# Designing a minibinder against an ACT domain-containing protein

The binder covers two neighboring surfaces of an ACT domain-containing protein from Opitutae: an exposed strand edge near the N-terminus, and a helix with both hydrophobic and polar side chains near the C-terminus.

Target sequence, possibly one domain of the protein: MIRTKEVREMDLKAQMGKEVMIKVANRIGILADVARALADRGINLLAIDAHALAGQAFIRLVTDDNLRAGDTLGEHGYKSQAEDVILLTVPHKPGILHRVTEILAESEIDVHHVYASTTDKGGNCCVVLHTANDAQALVKFNENRIGV

Starting binder, 93 residues: DSNKSIGVRVIDKNGKNLLFVFVDLENGEVYISSKDENGKKIKKMPLDLDFSGLDGYDPRFEIEIDEDLTLKEQIKEVKKLLKKVIKDFKKKN

Folding the sequences together gives this model.
Amino acid sequence: MIRTKEVREMDLKAQMGKEVMIKVANRIGILADVARALADRGINLLAIDAHALAGQAFIRLVTDDNLRAGDTLGEHGYKSQAEDVILLTVPHKPGILHRVTEILAESEIDVHHVYASTTDKGGNCCVVLHTANDAQALVKFNENRIGV
Amino acid sequence: DSNKSIGVRVIDKNGKNLLFVFVDLENGEVYISSKDENGKKIKKMPLDLDFSGLDGYDPRFEIEIDEDLTLKEQIKEVKKLLKKVIKDFKKKN
Repeated sequence: MIRTKEVREMDLKAQMGKEVMIKVANRIGILADVARALADRGINLLAIDAHALAGQAFIRLVTDDNLRAGDTLGEHGYKSQAEDVILLTVPHKPGILHRVTEILAESEIDVHHVYASTTDKGGNCCVVLHTANDAQALVKFNENRIGV
Repeated sequence: DSNKSIGVRVIDKNGKNLLFVFVDLENGEVYISSKDENGKKIKKMPLDLDFSGLDGYDPRFEIEIDEDLTLKEQIKEVKKLLKKVIKDFKKKN
């Protein structure tokens, strides 16, 4: 006997997305300048990560219009790259990051980079992931049905 | 910025996970997560289905089997479901 049903559980929404990455000489005010350039064009940031290393600033952005973001940054003299990332939409609740990272660890998938937005009008978080194998990670997240 | 996919989980009568099939509708890639004699693995497996035209569709399905089906037979049941799902979606939209 074979029975089929559509499932409507509150699952983790995991998808491939794009991030804009900028590598520039580090200086006081660089992040403010980047943020202003985007704000002047009405481009909304969904998630951001920035750090300095060895005199360089590394700025990673997920926006509501990454193509326009990249073009805008280019107009201001910043070189940017569009990179593939996993985007997770998860409930804003304790233990979610632990569950996400546990799935990757159980699958033996190395995490290369992770950051998260703390703002979402629907009470969700956006988690941005680079892994050693994004295709496999994407499948595993969809298989495991992370809920609240 | 939307991502669309179809997920199909095959379970036995006790709720044990036997197979998961994931379709990335952005590129039409089909992935199968299963266990075989080499352990649990994920691999690409085309199902010769046209997933184009499924904009805004992100469903999840379960197939419960109450009999011992081989992996090939389970995949055949998943393909049968996906054919129906594609047909039904295109009729409504």

The binder's fifth strand pairs with target residues R3 to V7, while its sheet lies against the target helix from A135 to E143. All structures here are computer models, and all outcomes are predicted from them rather than measured. Each variant alters the incumbent, the best binder so far.

## 1. E64M+L69A

Q: Binder strand residue E64 forms a salt bridge with target R3, and loop residue L69 grazes target I2. Would E64M+L69A disrupt binding?

A: No, predicted binding looks undisturbed, and the incumbent stays. A69 loses steady contact, but M64 rests against target R3 and keeps the backbone hydrogen bond, suggesting that the salt bridge is dispensable.

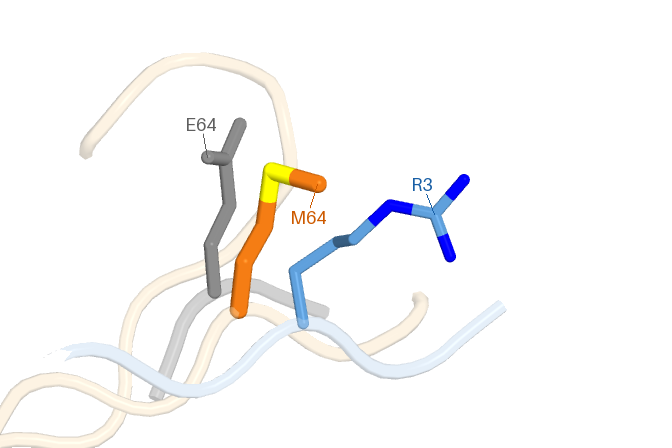
E64M beside target R3, with the old side chain gray, the new one orange and the target blue. Dashes in these pictures mark polar contacts in a single prediction; some don't hold up in repeat predictions, and the text doesn't count them.

## 2. F22E+R60S

Q: F22, on the binder's second strand, contacts target L138, V139 and N142. Fifth-strand R60 hydrogen-bonds to target N142 and V7's backbone. Is it correct that F22E+R60S outperforms the incumbent?

A: Incorrect; it is predicted to underperform badly. No reliable binding arrangement emerges. Burying a charge against hydrophobic residues is probably costly, though either substitution could contribute.

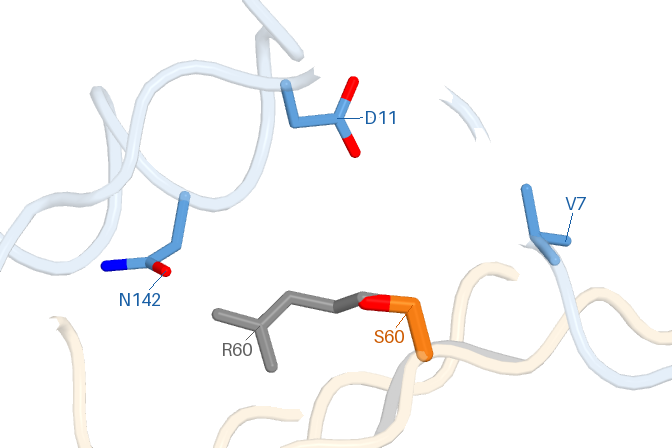
R60S, overlaid on the earlier pose, with target V7, D11 and N142.

## 3. F22A+E62D

Q: Binder F22 covers the target helix, while fifth-strand E62 touches target V7 and salt-bridges target K5. Is F22A+E62D an improvement?

A: No, it is a large predicted step backward, with no dependable complex. Both side chains shrink and may fall short of their partners.

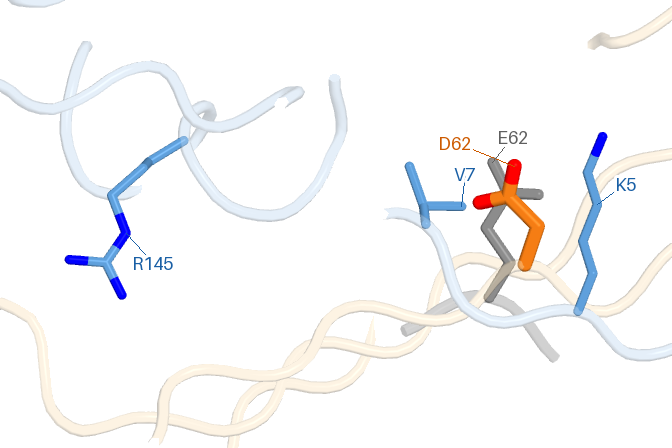
E62D with target K5, V7 and R145.

## 4. R9Y

Q: R9, on the binder's first strand, hydrogen-bonds to the backbone of target E143 and sits near target R145. Would R9Y disrupt binding?

A: No, it enhances predicted binding and becomes the incumbent. Y9 lies against target E143 and R145 and hydrogen-bonds to target N142's backbone. Replacing charge repulsion with ring packing probably helps, even though binder E64 loses its salt bridge.

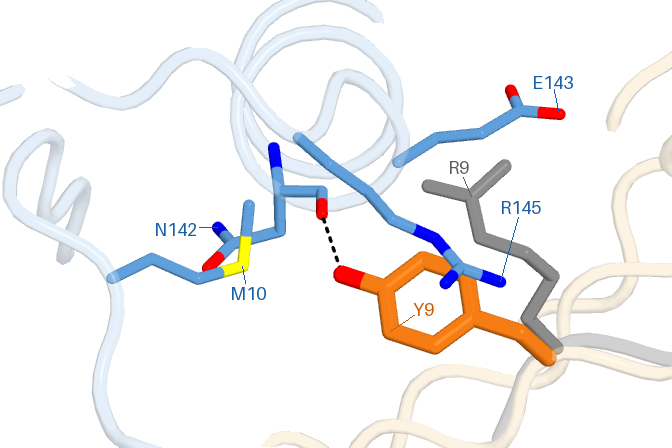
R9Y with target M10, N142, E143 and R145.

## 5. F20V+R60K

Q: The binder's second-strand F20 contacts target V139, N142 and E143, and its R60 also reaches N142. Is it correct that F20V+R60K outperforms the incumbent?

A: Incorrect; it fares far worse in the model, and its placement is uncertain. Hydrophobicity and charge are preserved, so shape or reach may matter at either position.

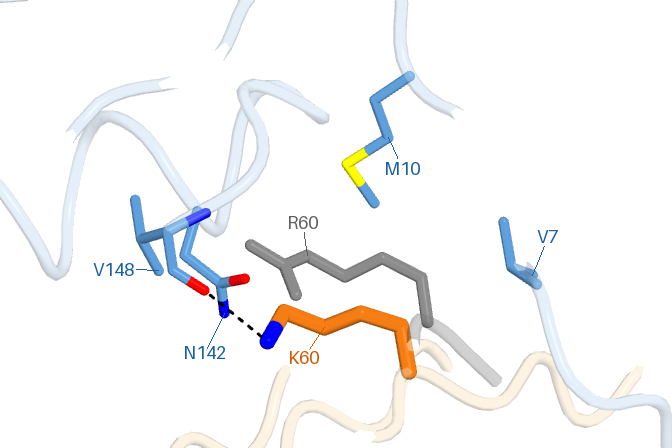
R60K with target V7, M10, N142 and V148.

## 6. R60Y+E62Y

Q: Binder R60 and E62 pair with target V7 and K5, and E62 salt-bridges target K5 and R145. Is R60Y+E62Y an improvement?

A: No, it is a major predicted setback, without a convincing docked structure. Two rings may crowd the paired strands while removing the salt bridges.

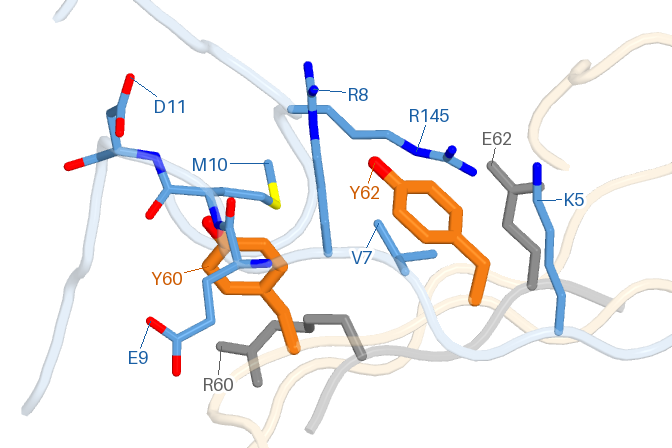
R60Y+E62Y, overlaid on the earlier pose, with target residues including K5, V7 and R145.

## 7. I63L

Q: The binder's fifth-strand I63 only brushes target I2, R3 and T4. Would I63L disrupt binding?

A: No, modelled binding looks undisturbed, and the incumbent stays. Neighboring contacts shift, but leucine remains just as peripheral, which probably explains the tolerance.

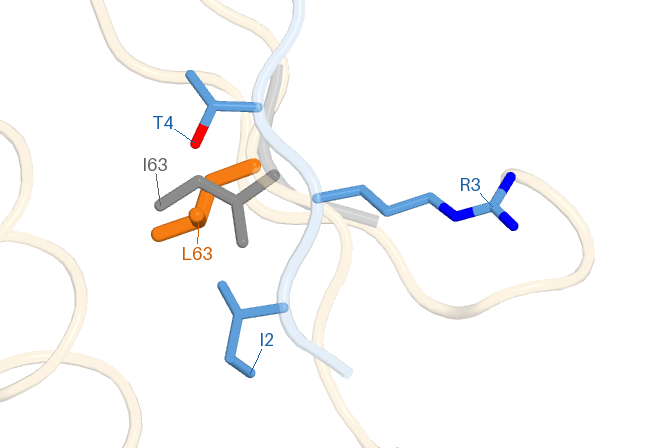
I63L with target I2, R3 and T4.

## 8. F22P

Q: Binder F22 sits against target L138, V139 and N142. Is it correct that F22P outperforms the incumbent?

A: Incorrect; predicted binding is far poorer, with no trustworthy arrangement. Proline removes the aromatic ring and may also distort the strand.

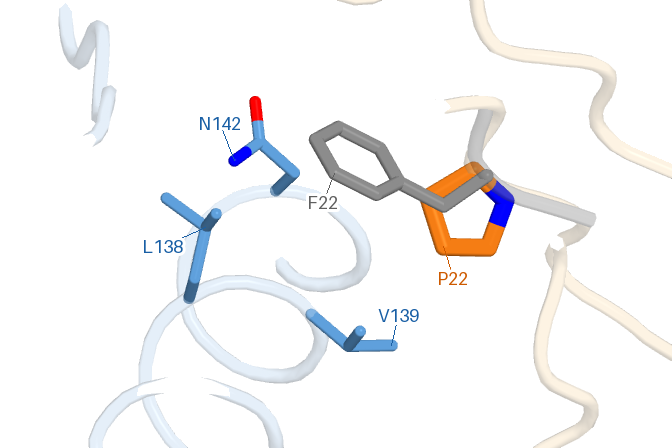
F22P, overlaid on the earlier pose, with target L138, V139 and N142.

## 9. F22N

Q: Suppose asparagine replaces binder F22 on that same helical patch. Is F22N an improvement?

A: No, it is a long step backward in the prediction, and docking is uncertain. Every replacement tried here removes the ring, suggesting that its hydrophobic bulk matters.

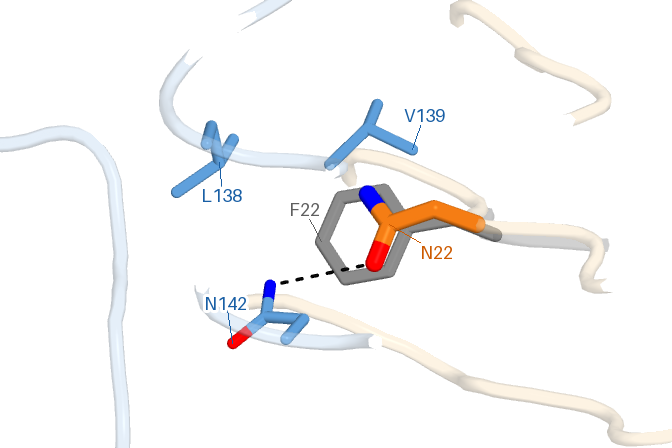
F22N with target L138, V139 and N142.

## 10. Y9D

Q: Binder Y9 contacts target N142, E143 and positively charged R145. Would Y9D disrupt binding?

A: Yes, predicted binding weakens. D9 forms a salt bridge with target R145, and binder R60 shifts its contacts. The charge pair apparently cannot replace tyrosine's packing and hydrogen bond.

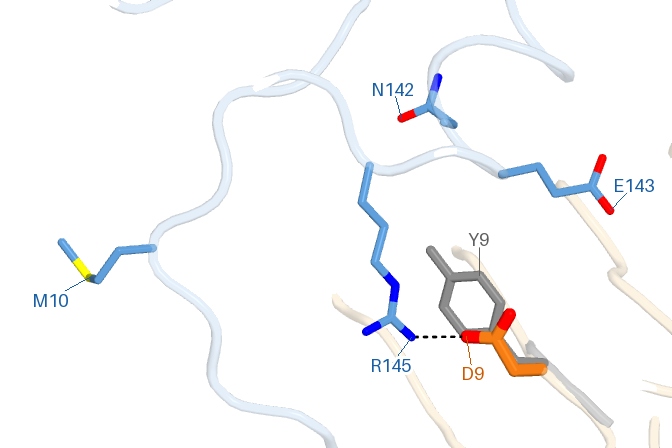
Y9D with target M10, N142, E143 and R145.

## 11. Y9N

Q: Binder Y9 reaches the backbone of target N142. Is it correct that Y9N, with a neutral amide, outperforms the incumbent?

A: Incorrect; it is expected to underperform. N9 makes no lasting target contact, probably because it is too short.

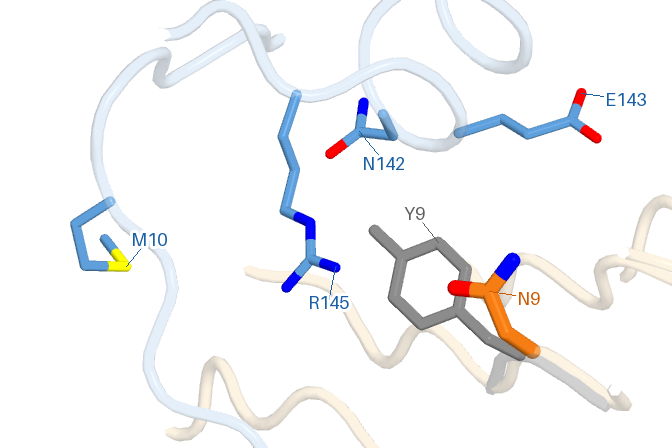
Y9N with target M10, N142, E143 and R145.

## 12. S33A+E67D

Q: The binder's third-strand S33 hydrogen-bonds to target E143, and its loop residue E67 skims target M1. Is S33A+E67D an improvement?

A: No, it is a predicted step backward. A33 loses the hydrogen bond, while D67 remains marginal. The missing hydroxyl is a plausible cause, though it is not tested alone.

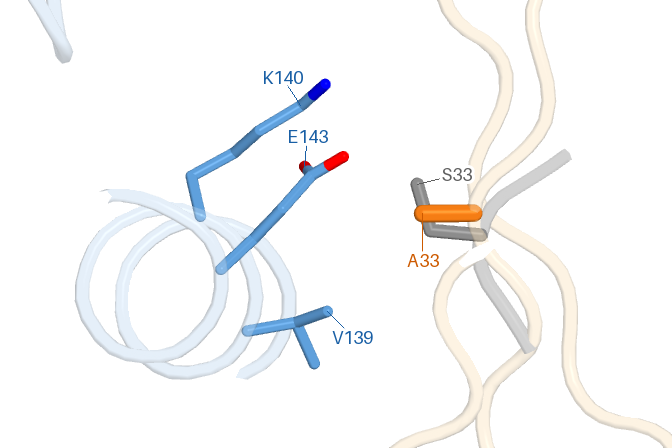
S33A with target V139, K140 and E143.

## 13. F20N+F61N

Q: Binder F20 covers target V139, N142 and E143, while fifth-strand F61 leans on target E6. Would F20N+F61N disrupt binding?

A: Yes, predicted binding is severely disrupted, leaving no credible complex. Small amides probably cannot supply the packing of one or both rings.

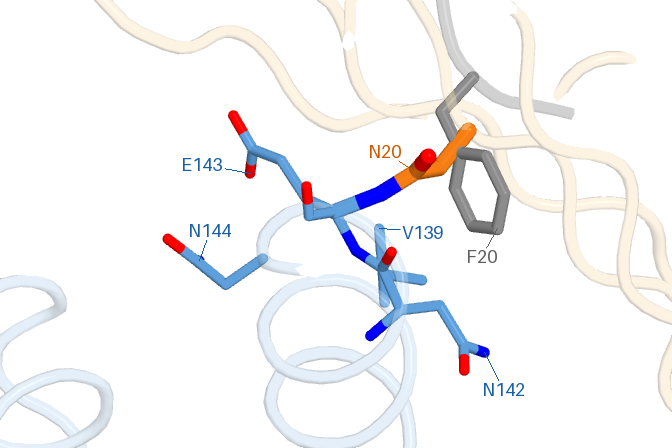
F20N with target V139, N142, E143 and N144.

## 14. S2L+N3D

Q: In the binder's N-terminal loop, S2 grazes target Q15 and N3 hydrogen-bonds to target M16's backbone. Is it correct that S2L+N3D outperforms the incumbent?

A: Correct; it is predicted to bind better and becomes the incumbent, retaining R9Y. L2 nestles against target Q15 and L87, D3's backbone hydrogen-bonds to target Q15 and M16, and binder E64 regains its salt bridge. The loop seems better anchored, though neither substitution can take sole credit.

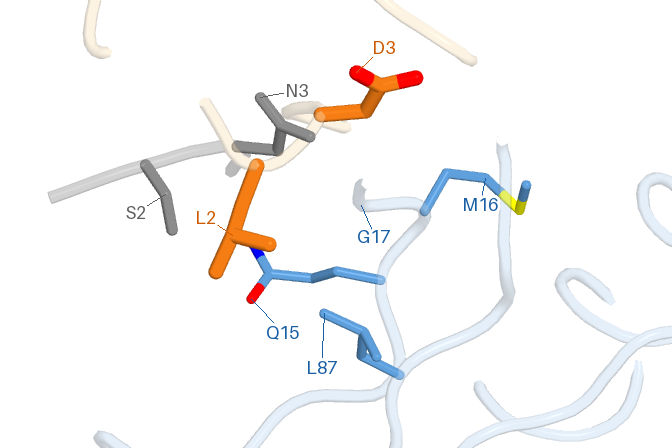
S2L+N3D with target Q15, M16, G17 and L87.

## 15. E77D

Q: E77, on the binder's helix, rests against target I2. Is E77D an improvement?

A: No, it is computed to be on par, so the incumbent stays. D77 still reaches target I2, suggesting that the extra length is unnecessary.

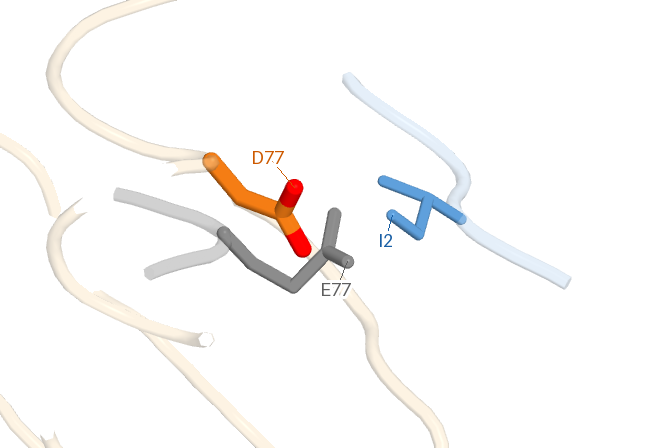
E77D with target I2.

## 16. D3Y+P59H

Q: Binder D3 engages target Q15 and M16, while fifth-strand P59 hardly meets target E6. Would D3Y+P59H disrupt binding?

A: Yes, modelled binding weakens. Yet Y3 gains hydrogen bonds to target K18 and D84, and H59 gains one to target E6. Binder D58 loses its hold on target K13, which may offset them, but the contacts do not settle the cause.

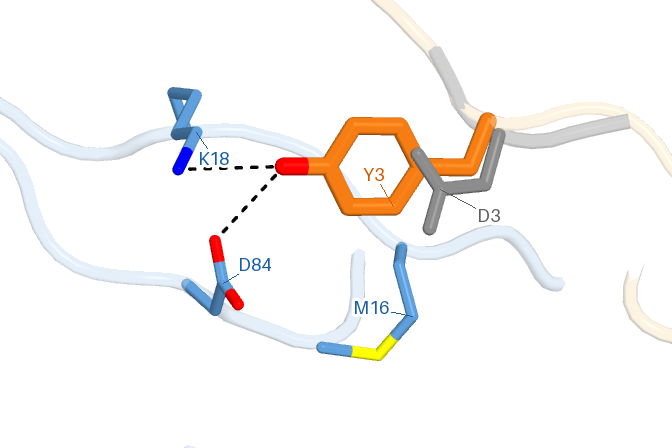
D3Y with target M16, K18 and D84.

## 17. E64T+L81P

Q: Binder E64 salt-bridges target R3, and L81, on the binder's helix, contacts target T4. Is it correct that E64T+L81P outperforms the incumbent?

A: Incorrect; it is predicted to underperform greatly. T64 keeps only its backbone bond, P81 still meets target T4, and binder D3 and D58 lose contacts. Since losing that salt bridge is tolerated in other variants, proline straining the helix is the likelier, though unproven, cause.

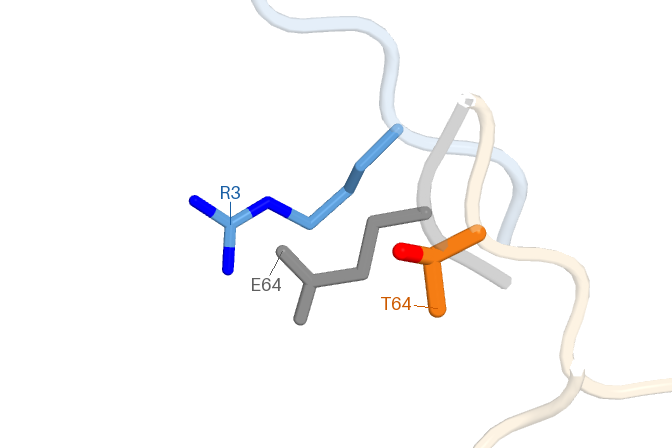
E64T with target R3.

## 18. F20M

Q: Binder F20 presses against target V139, N142 and E143. Is F20M, which stays hydrophobic, an improvement?

A: No, it is a large predicted step backward, and the binder cannot be placed reliably. As with valine and asparagine, the missing feature may be the broad, rigid ring.

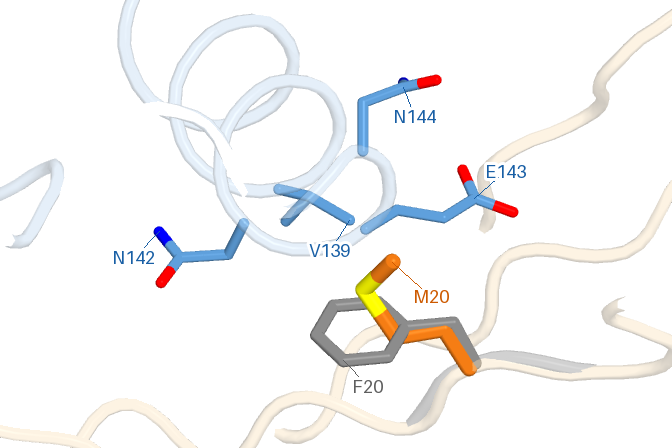
F20M, overlaid on the earlier pose, with target V139, N142, E143 and N144.

## What the predictions favor

The best design carries S2L+N3D+R9Y and is predicted to bind far better than the start, with a confidently modelled interface.

Final sequence: DLDKSIGVYVIDKNGKNLLFVFVDLENGEVYISSKDENGKKIKKMPLDLDFSGLDGYDPRFEIEIDEDLTLKEQIKEVKKLLKKVIKDFKKKN

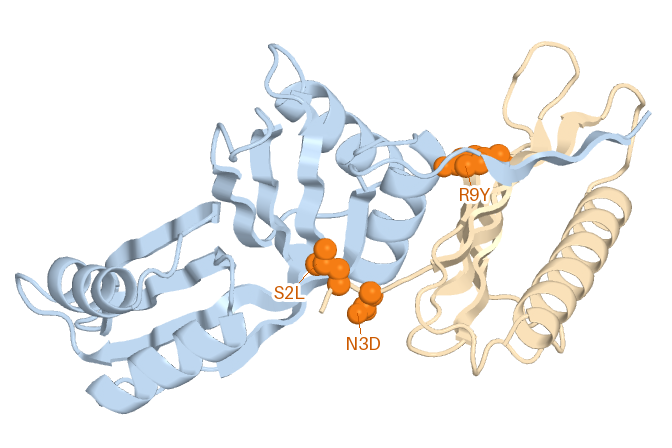
The final complex, with the target pale blue, the binder pale orange and the side chains of S2L+N3D+R9Y as orange spheres.

The predictions favor phenylalanine at binder positions 20 and 22, covering the target helix around V139 and N142. At binder position 9, tyrosine does better than arginine, aspartate or asparagine. Leucine and aspartate together suit positions 2 and 3, by target Q15, M16 and L87, and serine at position 33 probably helps through target E143.

They also favor keeping the binder's fifth strand paired with the target's edge. Binder R60, F61 and E62 are prudent to retain, although none is changed alone, while positions 63, 64, 69 and 77 show some tolerance. The changes to avoid are removing the rings at binder positions 9, 20 and 22, trading their packing for a charge pair, and introducing proline into the contacting strands or helix.